# Shaping a minibinder for a Chitinimonas DUF192 protein

The binder covers a surface of helix, strands and loops where leucines and methionines lie among positively charged side chains. That surface belongs to a DUF192 domain-containing protein from Chitinimonas.

Target sequence: MRCHSAWSGAQRRIERVWLAETATERMQGLLGRPPLGENEAMLLKPCRLVHTLGMAYPLDLVFLDRHGRVRKLVQALRPARLAGCLAAQSTLELAAGRIAALGLVLGDVIELRPA

Starting 94-residue binder: DKKLKKELKKVIKKLEALIAKLIKKAGGKESFTVEDAFDDEDEEAYEKFMKDFEKHFNKFEKLFEKYVEKYGDPDDDDDDDEEINKFTKMFFFR

Here is the predicted structure of the unmutated complex.
């Protein structure tokens, strides 16, 4: 997986974003990896439905459409759950609490840039 | 070969049916969670749904690992089976 950063205009929102694009990368997700740090996220692309089977901790999810616009926010999705957004083309995963800490809201536009 | 793809498509259809049921129970909304589809008081129904989903998803994972070993990641091959490719592009995370 490659490392990027996430931006809204001139504002860097997330320092390190790991991009998971292949089906294998997206299927593994965070399993077998260290939990995301507070300045990290994983972007699954394409992705419009997320499960947390096999997770040991909750996650924050941000569903983004093809323009990078936030269409759905799910705070602290617990293990063994499902969440989805049919309008999404990608899903951003963060440590629980980070949506609130970063002030992410519906309609925000998130852009990835090479780190 | 042909048997692996057939079994994978079979479990994909079961998972798609479960997701469609979830979306319908959530009111057909564009975005949904399991909590949207089940009342807080109906935790038993939620747990049964998630158990059933997990059972079929575990089977899907085992078949998909074999699929990738034999045919490579579907995102790397232009001639991948359309049904399998469509499903994997809709989903994934753990």
């Amino acid at each position: 997986m490659r490392c990027h950063s996430a931006w809204s205009g001139a504002q860097r929102r997330i320092e390190r974003v790991w991009l998971a694009e292949t089906a294998t990368e997206r299927m593994q997700g965070l399993l077998g990896r260290p939990p995301l740090g507070e300045n990290e996220a994983m972007l699954l692309k394409p992705c419009r439905l997320v499960h947390t089977l096999g997770m040991a901790y909750p996650l924050d999810l941000v569903f983004l459409d093809r323009h990078g616009r936030v269409r759905k926010l799910v705070q602290a999705l617990r293990p063994a759950r499902l969440a989805g957004c049919l309008a999404a083309q990608s899903t951003l995963e963060l440590a629980a609490g980070r949506i609130a800490a970063l002030g992410l809201v519906l309609g925000d536009v998130i852009e990835l840039r090479p780190a | 070969d042909k048997k692996l793809k057939k079994e994978l498509k079979k479990v994909i259809k079961k998972l798609e049916a479960l997701i469609a049921k979830l979306i319908k129970k959530a009111g057909g909304k564009e975005s949904f969670t399991v909590e949207d589809a089940f009342d807080d008081e109906d935790e038993e129904a939620y747990e049964k749904f998630m158990k059933d989903f997990e059972k079929h998803f575990n089977k899907f994972e085992k078949l998909f690992e074999k699929y990738v070993e034999k045919y490579g990641d579907p995102d790397d091959d232009d001639d991948d089976d359309e049904e399998i490719n469509k499903f994997t592009k809709m989903f994934f995370f753990r």

All structures and effects on binding here are computed, not measured. Each variant makes several replacements in the running best, initially the starting binder, so individual contributions can only be inferred.

## 1. Positions 32, 61, 89

Problem: What would you anticipate from methionine in place of Phe32, leucine in place of Glu61 and arginine in place of Lys89?

Solution: Essentially no predicted change. Strand position 32 loses its hold on target Leu49, Gly84 and Leu86, and Leu61 only grazes target Met27. A new salt bridge from Glu43 to target Arg81 may compensate. The starting binder stays.

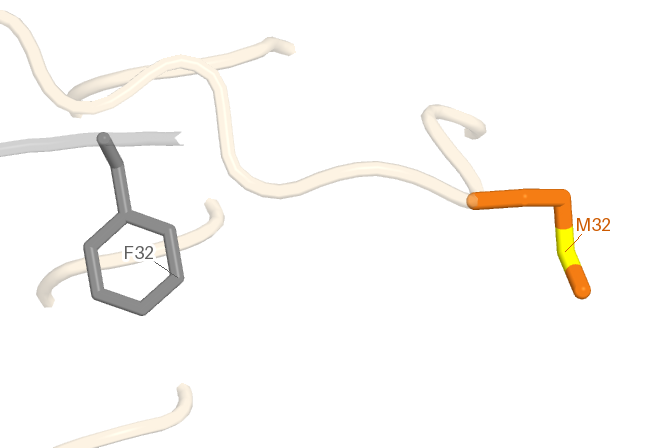
Methionine (orange) in place of Phe32 (gray), with the old binder overlaid on the new pose; target residues, blue elsewhere, are too distant to draw. In every panel, a dashed line is a polar contact in that particular model; the text follows the consensus of the predictions, so the two can differ.

## 2. Positions 30, 73, 90, 91

Problem: Do isoleucine in place of Glu30, tyrosine in place of Asp73, glutamine in place of Met90 and isoleucine in place of Phe91 reduce predicted affinity?

Solution: Yes. Uncharged Ile30 cannot keep its loop's salt bridge to target Arg71. Hydrogen bonds also disappear between position 73 and the target's Ala23–Thr24 backbone, and between position 90 and target Arg48 and Leu49.

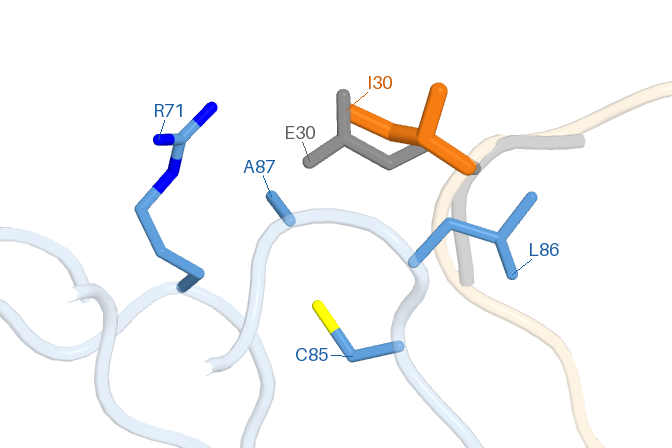
Isoleucine in place of Glu30, with target Arg71, Leu86 and Ala87.

## 3. Positions 73, 75, 94

Problem: Is modelled binding lower or higher with tyrosine in place of Asp73, histidine in place of Asp75 and asparagine in place of Arg94?

Solution: Lower. Both loop aspartates bond to backbone where a target helix begins, a site that generally suits negative charge. Their replacements lose those bonds and the salt bridge to target Arg26. Terminal Asn94 leaves target His51 and Leu53.

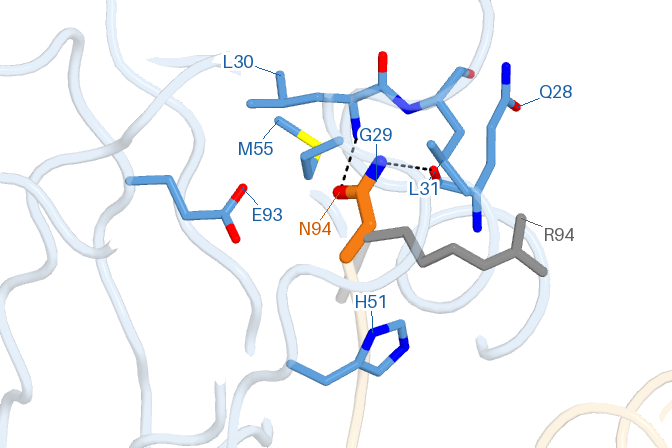
Asparagine in place of Arg94, with target Gly29, Leu30 and Met55.

## 4. Positions 35, 46, 90

Problem: With aspartate in place of Glu35, arginine in place of Tyr46 and leucine in place of Met90, is the binder a weaker or stronger partner?

Solution: Stronger, by prediction, and this becomes the running best. Among these helical positions, Asp35 keeps the salt bridge to target Arg81 and Leu90 still touches target Arg48. Arg46 loses tyrosine's hydrogen bonds and puts like charge beside target Arg81, so the contacts leave the gain unexplained.

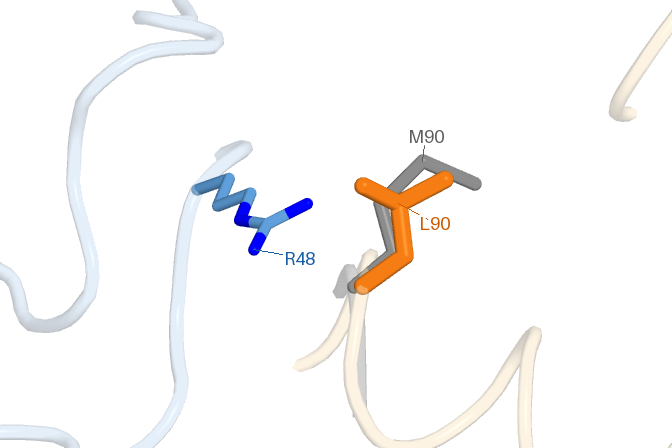
Leucine in place of Met90, with target Arg48.

## 5. Positions 46, 89, 92, 93

Problem: What would you expect from valine in place of Arg46, arginine in place of Lys89, tyrosine in place of Phe92 and leucine in place of Phe93?

Solution: Much the same computed binding. Val46 removes the like charge near target Arg81. In the tail, Tyr92 takes over Phe93's contacts with target Leu44 and Val50, perhaps an even trade. The running best stands.

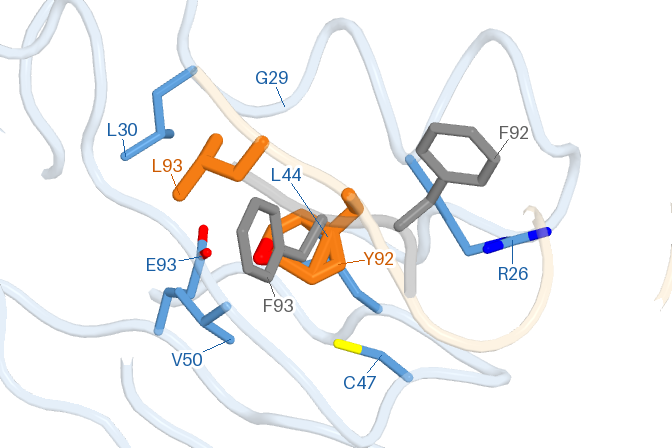
Leucine in place of Phe93 and tyrosine in place of Phe92, with target Arg26, Leu44 and Val50.

## 6. Positions 53, 60, 64

Problem: Do leucine in place of Phe53, leucine in place of Phe60 and tyrosine in place of Phe64 reduce predicted affinity?

Solution: No, it stays about level. On the binder's third helix, the smaller leucines lose contact with target Leu53 and Met27, while Tyr64 still rests against target Ala23 and Met27. The lost packing seems dispensable here. Nothing carries forward.

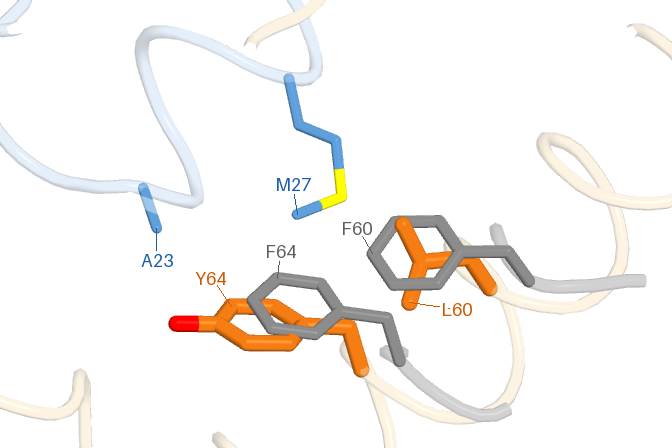
Tyrosine in place of Phe64 and leucine in place of Phe60, with target Ala23 and Met27.

## 7. Positions 34, 35, 53

Problem: Is computed binding lower or higher with glutamate in place of Val34, tryptophan in place of Asp35 and leucine in place of Phe53?

Solution: Lower. Glu34 takes over the salt bridge to target Arg81 and Trp35 reaches target Val74, but binder Arg46 and Met50 lose packing. Since variant 6 tolerates leucine at 53, suspicion falls on the second helix's two replacements.

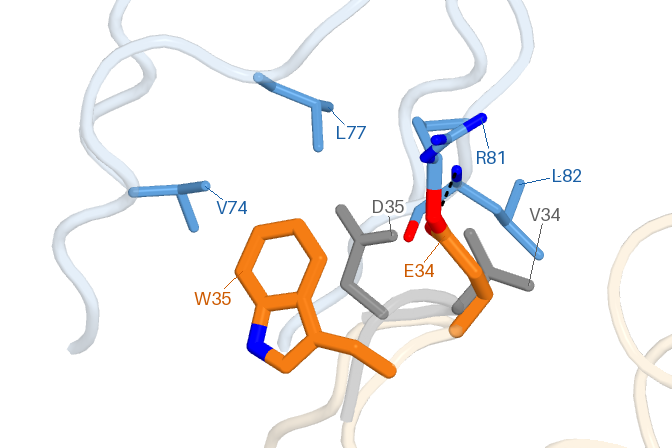
Glutamate in place of Val34 and tryptophan in place of Asp35, with target Val74, Leu77, Arg81 and Leu82.

## 8. Positions 36, 73, 93

Problem: Do glutamate in place of Asp36, glutamate in place of Asp73 and alanine in place of Phe93 make a weaker or stronger partner?

Solution: Stronger, the prediction suggests, and all three carry forward. On the second helix, Glu36 gains a salt bridge to target Lys72, plausibly through its longer reach. Glu73 preserves aspartate's hydrogen bonds, and Ala93 exchanges target Leu44 and Val50 for Met27.

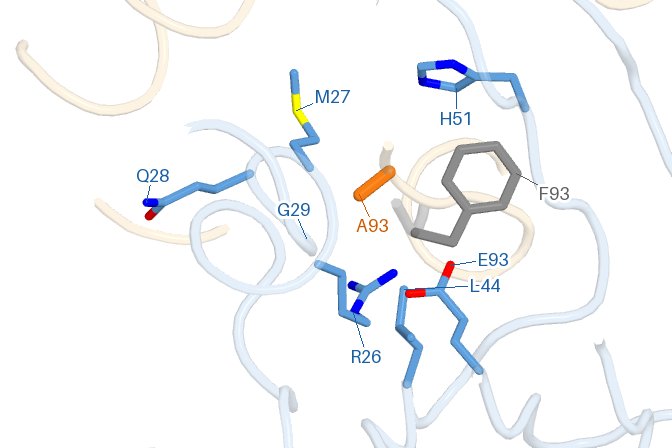
Alanine in place of Phe93, with target Arg26, Met27 and Leu44.

## 9. Positions 54, 57, 65, 91

Problem: What would you anticipate from alanine in place of Glu54, methionine in place of Phe57, lysine in place of Glu65 and glycine in place of Phe91?

Solution: A predicted improvement, giving a new running best. On the third helix, Ala54 and Met57 keep touching target Leu53; Lys65 has no steady partner. Gly91 gives up the ring's packing, but Ala93 gains a backbone bond to target His51, perhaps because the tail is freer.

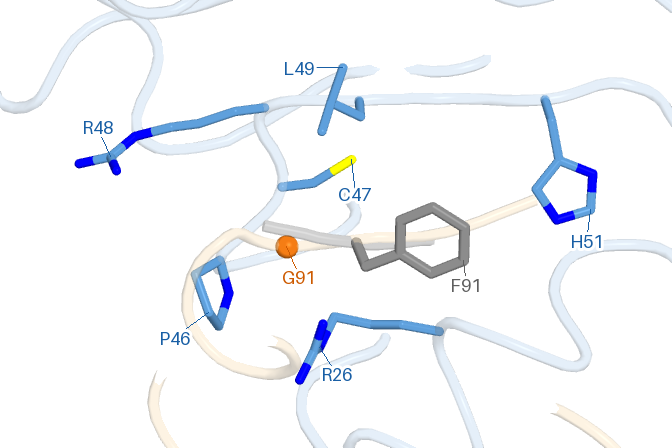
Glycine in place of Phe91, with target Arg26, Leu49 and His51.

## 10. Positions 31, 42, 88, 92

Problem: Do glycine in place of Ser31, proline in place of Asp42, leucine in place of Thr88 and leucine in place of Phe92 reduce predicted affinity?

Solution: No, they raise it, and all are kept. Leu92 settles against target Leu49 and His51, which phenylalanine only brushes, and binder Lys89 and Leu90 gain hydrogen bonds to target Arg48, suggesting a better-seated tail. Leu88 retains threonine's contacts, Gly31 loses packing, and Pro42 has no steady partner.

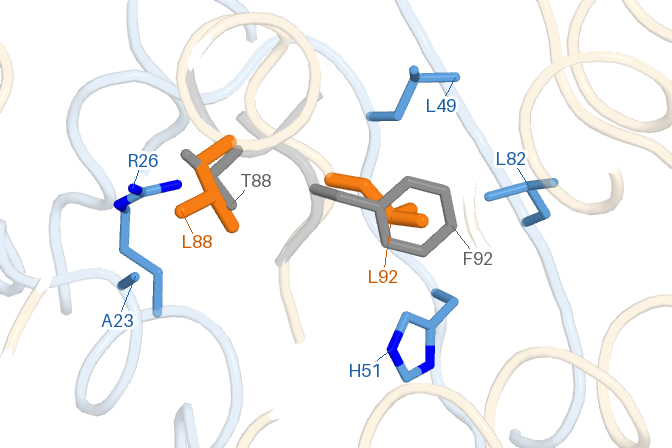
Leucines in place of Phe92 and Thr88, with target Ala23, Arg26, Leu49 and His51.

## 11. Positions 30, 40, 45, 54

Problem: Is modelled binding lower or higher with valine in place of Glu30, glycine in place of Asp40, glutamate in place of Ala45 and glutamine in place of Ala54?

Solution: Neither; essentially the same. Val30 trades the salt bridge to target Arg71 for possibly offsetting contact with target Leu86 and Ala87. Gln54 still meets target Leu53, and positions 40 and 45 make no lasting contact. The running best stands.

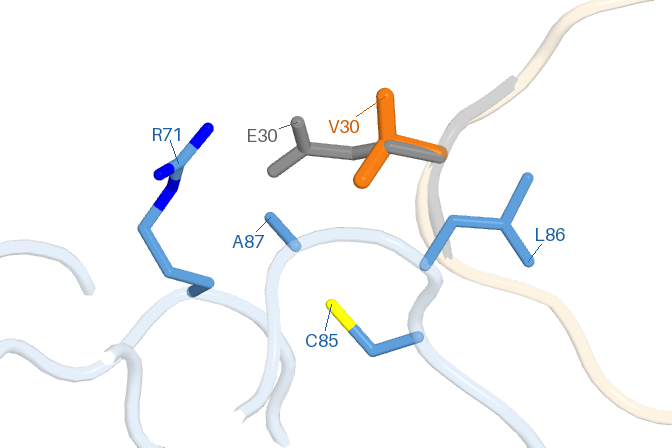
Valine in place of Glu30, with target Arg71, Leu86 and Ala87.

## 12. Positions 30, 53, 94

Problem: Do methionine in place of Glu30, valine in place of Phe53 and phenylalanine in place of Arg94 make a weaker or stronger partner?

Solution: Weaker, by prediction. Met30 behaves like the tolerated valine, which points to the other replacements. Small Val53 loses target His51 and Leu82, and Phe94's ring cannot supply arginine's hydrogen bonds to the backbone of target Met27 and Leu53.

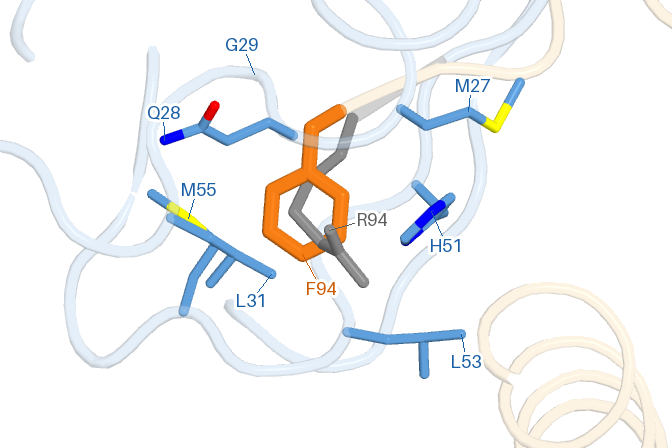
Phenylalanine in place of Arg94, with target Met27, His51 and Leu53.

## 13. Positions 19, 32, 90, 93

Problem: What would you expect from valine in place of Ile19, tyrosine in place of Phe32, valine in place of Leu90 and tyrosine in place of Ala93?

Solution: A predicted decline. Val19 keeps touching target Leu49, but Tyr32 loses target Leu86. Although Tyr93 adds contacts, positions 89 and 90 lose their hydrogen bonds to target Arg48; bulk at 93 or branching at 90 may unsettle the tail.

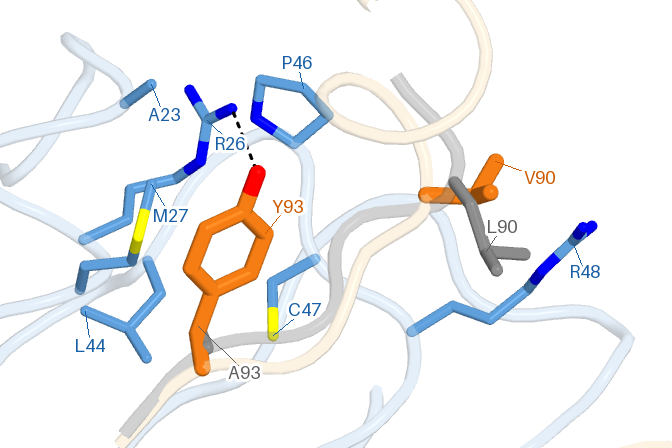
Tyrosine in place of Ala93 and valine in place of Leu90, with target Arg26, Met27 and Arg48.

## 14. Positions 30, 46, 83, 91

Problem: Do aspartate in place of Glu30, lysine in place of Arg46, aspartate in place of Glu83 and phenylalanine in place of Gly91 reduce predicted affinity?

Solution: Yes. In the running best, Gly91 pairs with the backbone of target Arg48 and Leu49. Phe91 loses both bonds, possibly for lack of room. Shorter Asp30 drops the bridge to target Arg71, while Lys46 stays near target Arg81.

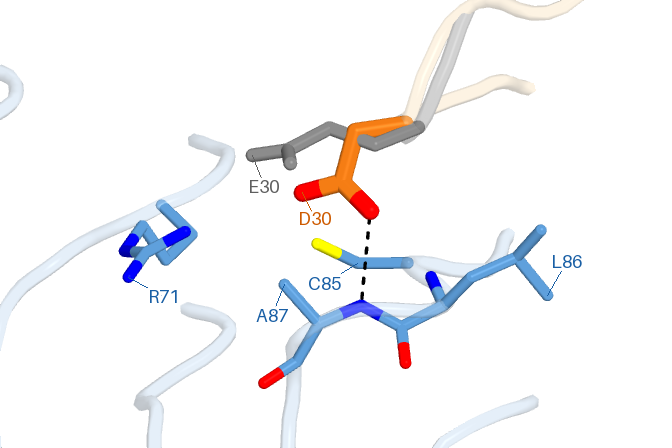
Aspartate in place of Glu30, with target Arg71, Leu86 and Ala87.

## 15. Positions 23, 34, 73, 88

Problem: Is computed binding lower or higher with tyrosine in place of Ile23, alanine in place of Val34, threonine in place of Glu73 and methionine in place of Leu88?

Solution: Lower. Ala34 sheds packing against target Arg81 and Leu82, and Thr73 loses the hydrogen bonds to target Ala23 and Thr24. Helical Tyr23 and Met88 retain their predecessors' contacts, making them less likely causes.

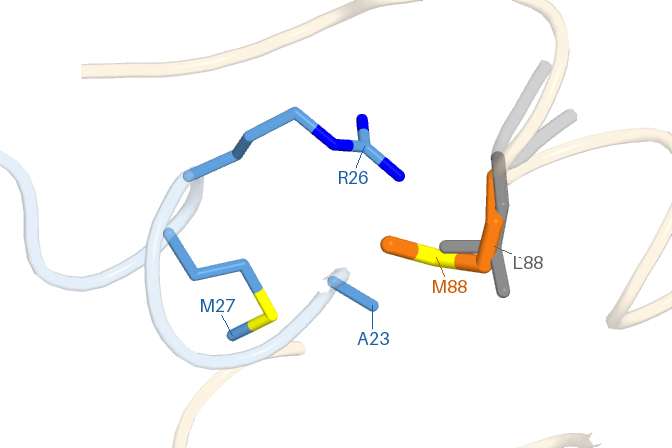
Methionine in place of Leu88, with target Ala23 and Arg26.

## 16. Positions 73, 89, 92, 93

Problem: Do glutamine in place of Glu73, glutamate in place of Lys89, isoleucine in place of Leu92 and leucine in place of Ala93 make a weaker or stronger partner?

Solution: Weaker, as modelled. Neutral Gln73 keeps only its bond to target Thr24. The tail also seems to slip: Glu89 lets go of target Arg48, Ile92 leaves target His51, and Leu93 loses backbone pairing with target Leu49 and His51.

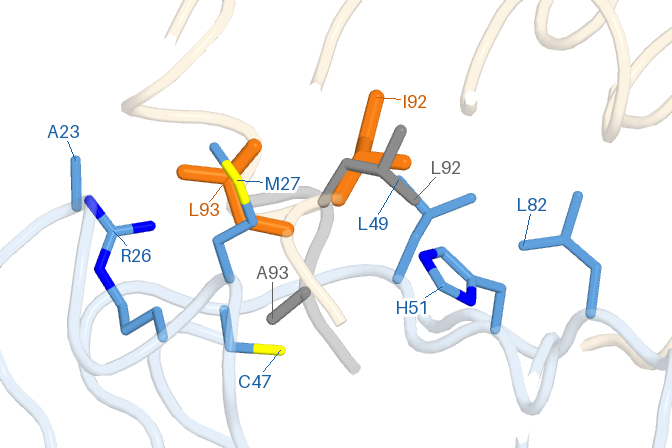
Leucine in place of Ala93 and isoleucine in place of Leu92, with target Arg26, Leu49 and His51.

## 17. Positions 32, 34, 94

Problem: What would you anticipate from glutamate in place of Phe32, methionine in place of Val34 and asparagine in place of Arg94?

Solution: A decline in predicted binding. Charged Glu32 abandons the nonpolar patch at target Leu49 and Leu86, and positions 32 and 34 lose backbone pairing with target Gly84 and Leu82. Asn94 bonds to target Leu30 and His51 instead of Met27 and Leu53.

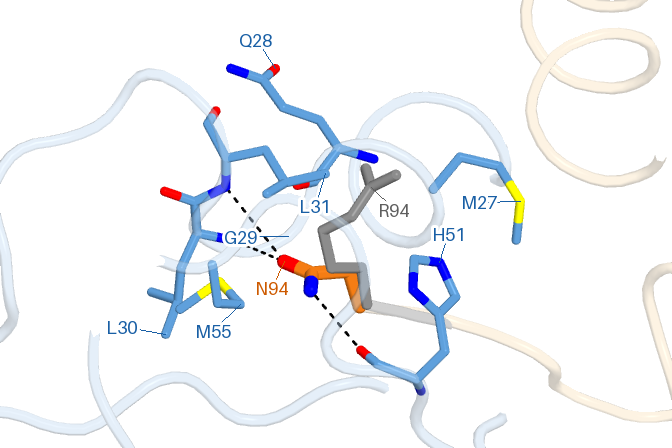
Asparagine in place of Arg94, with target Met27, Leu30 and His51.

## What this target wants

The overall best is variant 10, which includes the replacements from variants 4, 8 and 9. It is predicted to bind far better than the start, with a confidently modelled interface.

Final sequence: DKKLKKELKKVIKKLEALIAKLIKKAGGKEGFTVDEAFDDEPEEAREKFMKDFAKHMNKFEKLFKKYVEKYGEPDDDDDDDEEINKFLKLGLAR

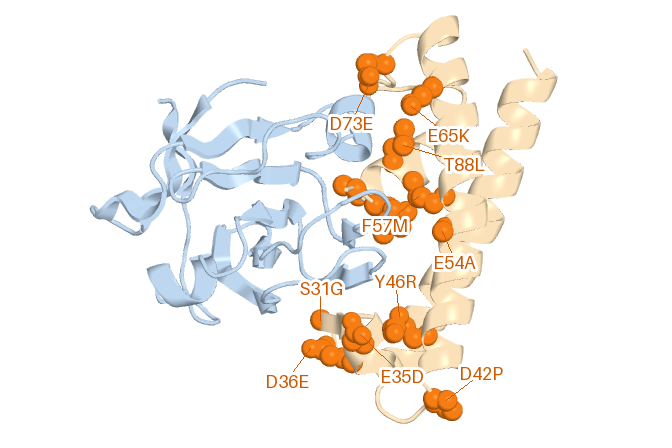
The final complex, with the target pale blue, the binder pale orange and side chains that differ from the start as orange spheres.

The predictions favor a tail that pairs its backbone with target Arg48, Leu49 and His51. That goes with small Gly91 and Ala93 around a nonpolar Leu92, followed by Arg94 donating hydrogen bonds to target backbone. They also favor acidic side chains at 73, facing the start of the target helix, and at 35 and 36, facing target Arg81 and Lys72. Nonpolar Phe32 and Val34 combine packing with backbone pairing along the target's Leu82–Gly84 strand, while Phe53 and Met57 cover target His51 and Leu53.

Though no replacement is tested alone, the predictions argue against restoring bulk at 91 or 93, removing the charge at 73, replacing Val34 or Arg94, putting polar groups at 32, or shrinking 53 to valine.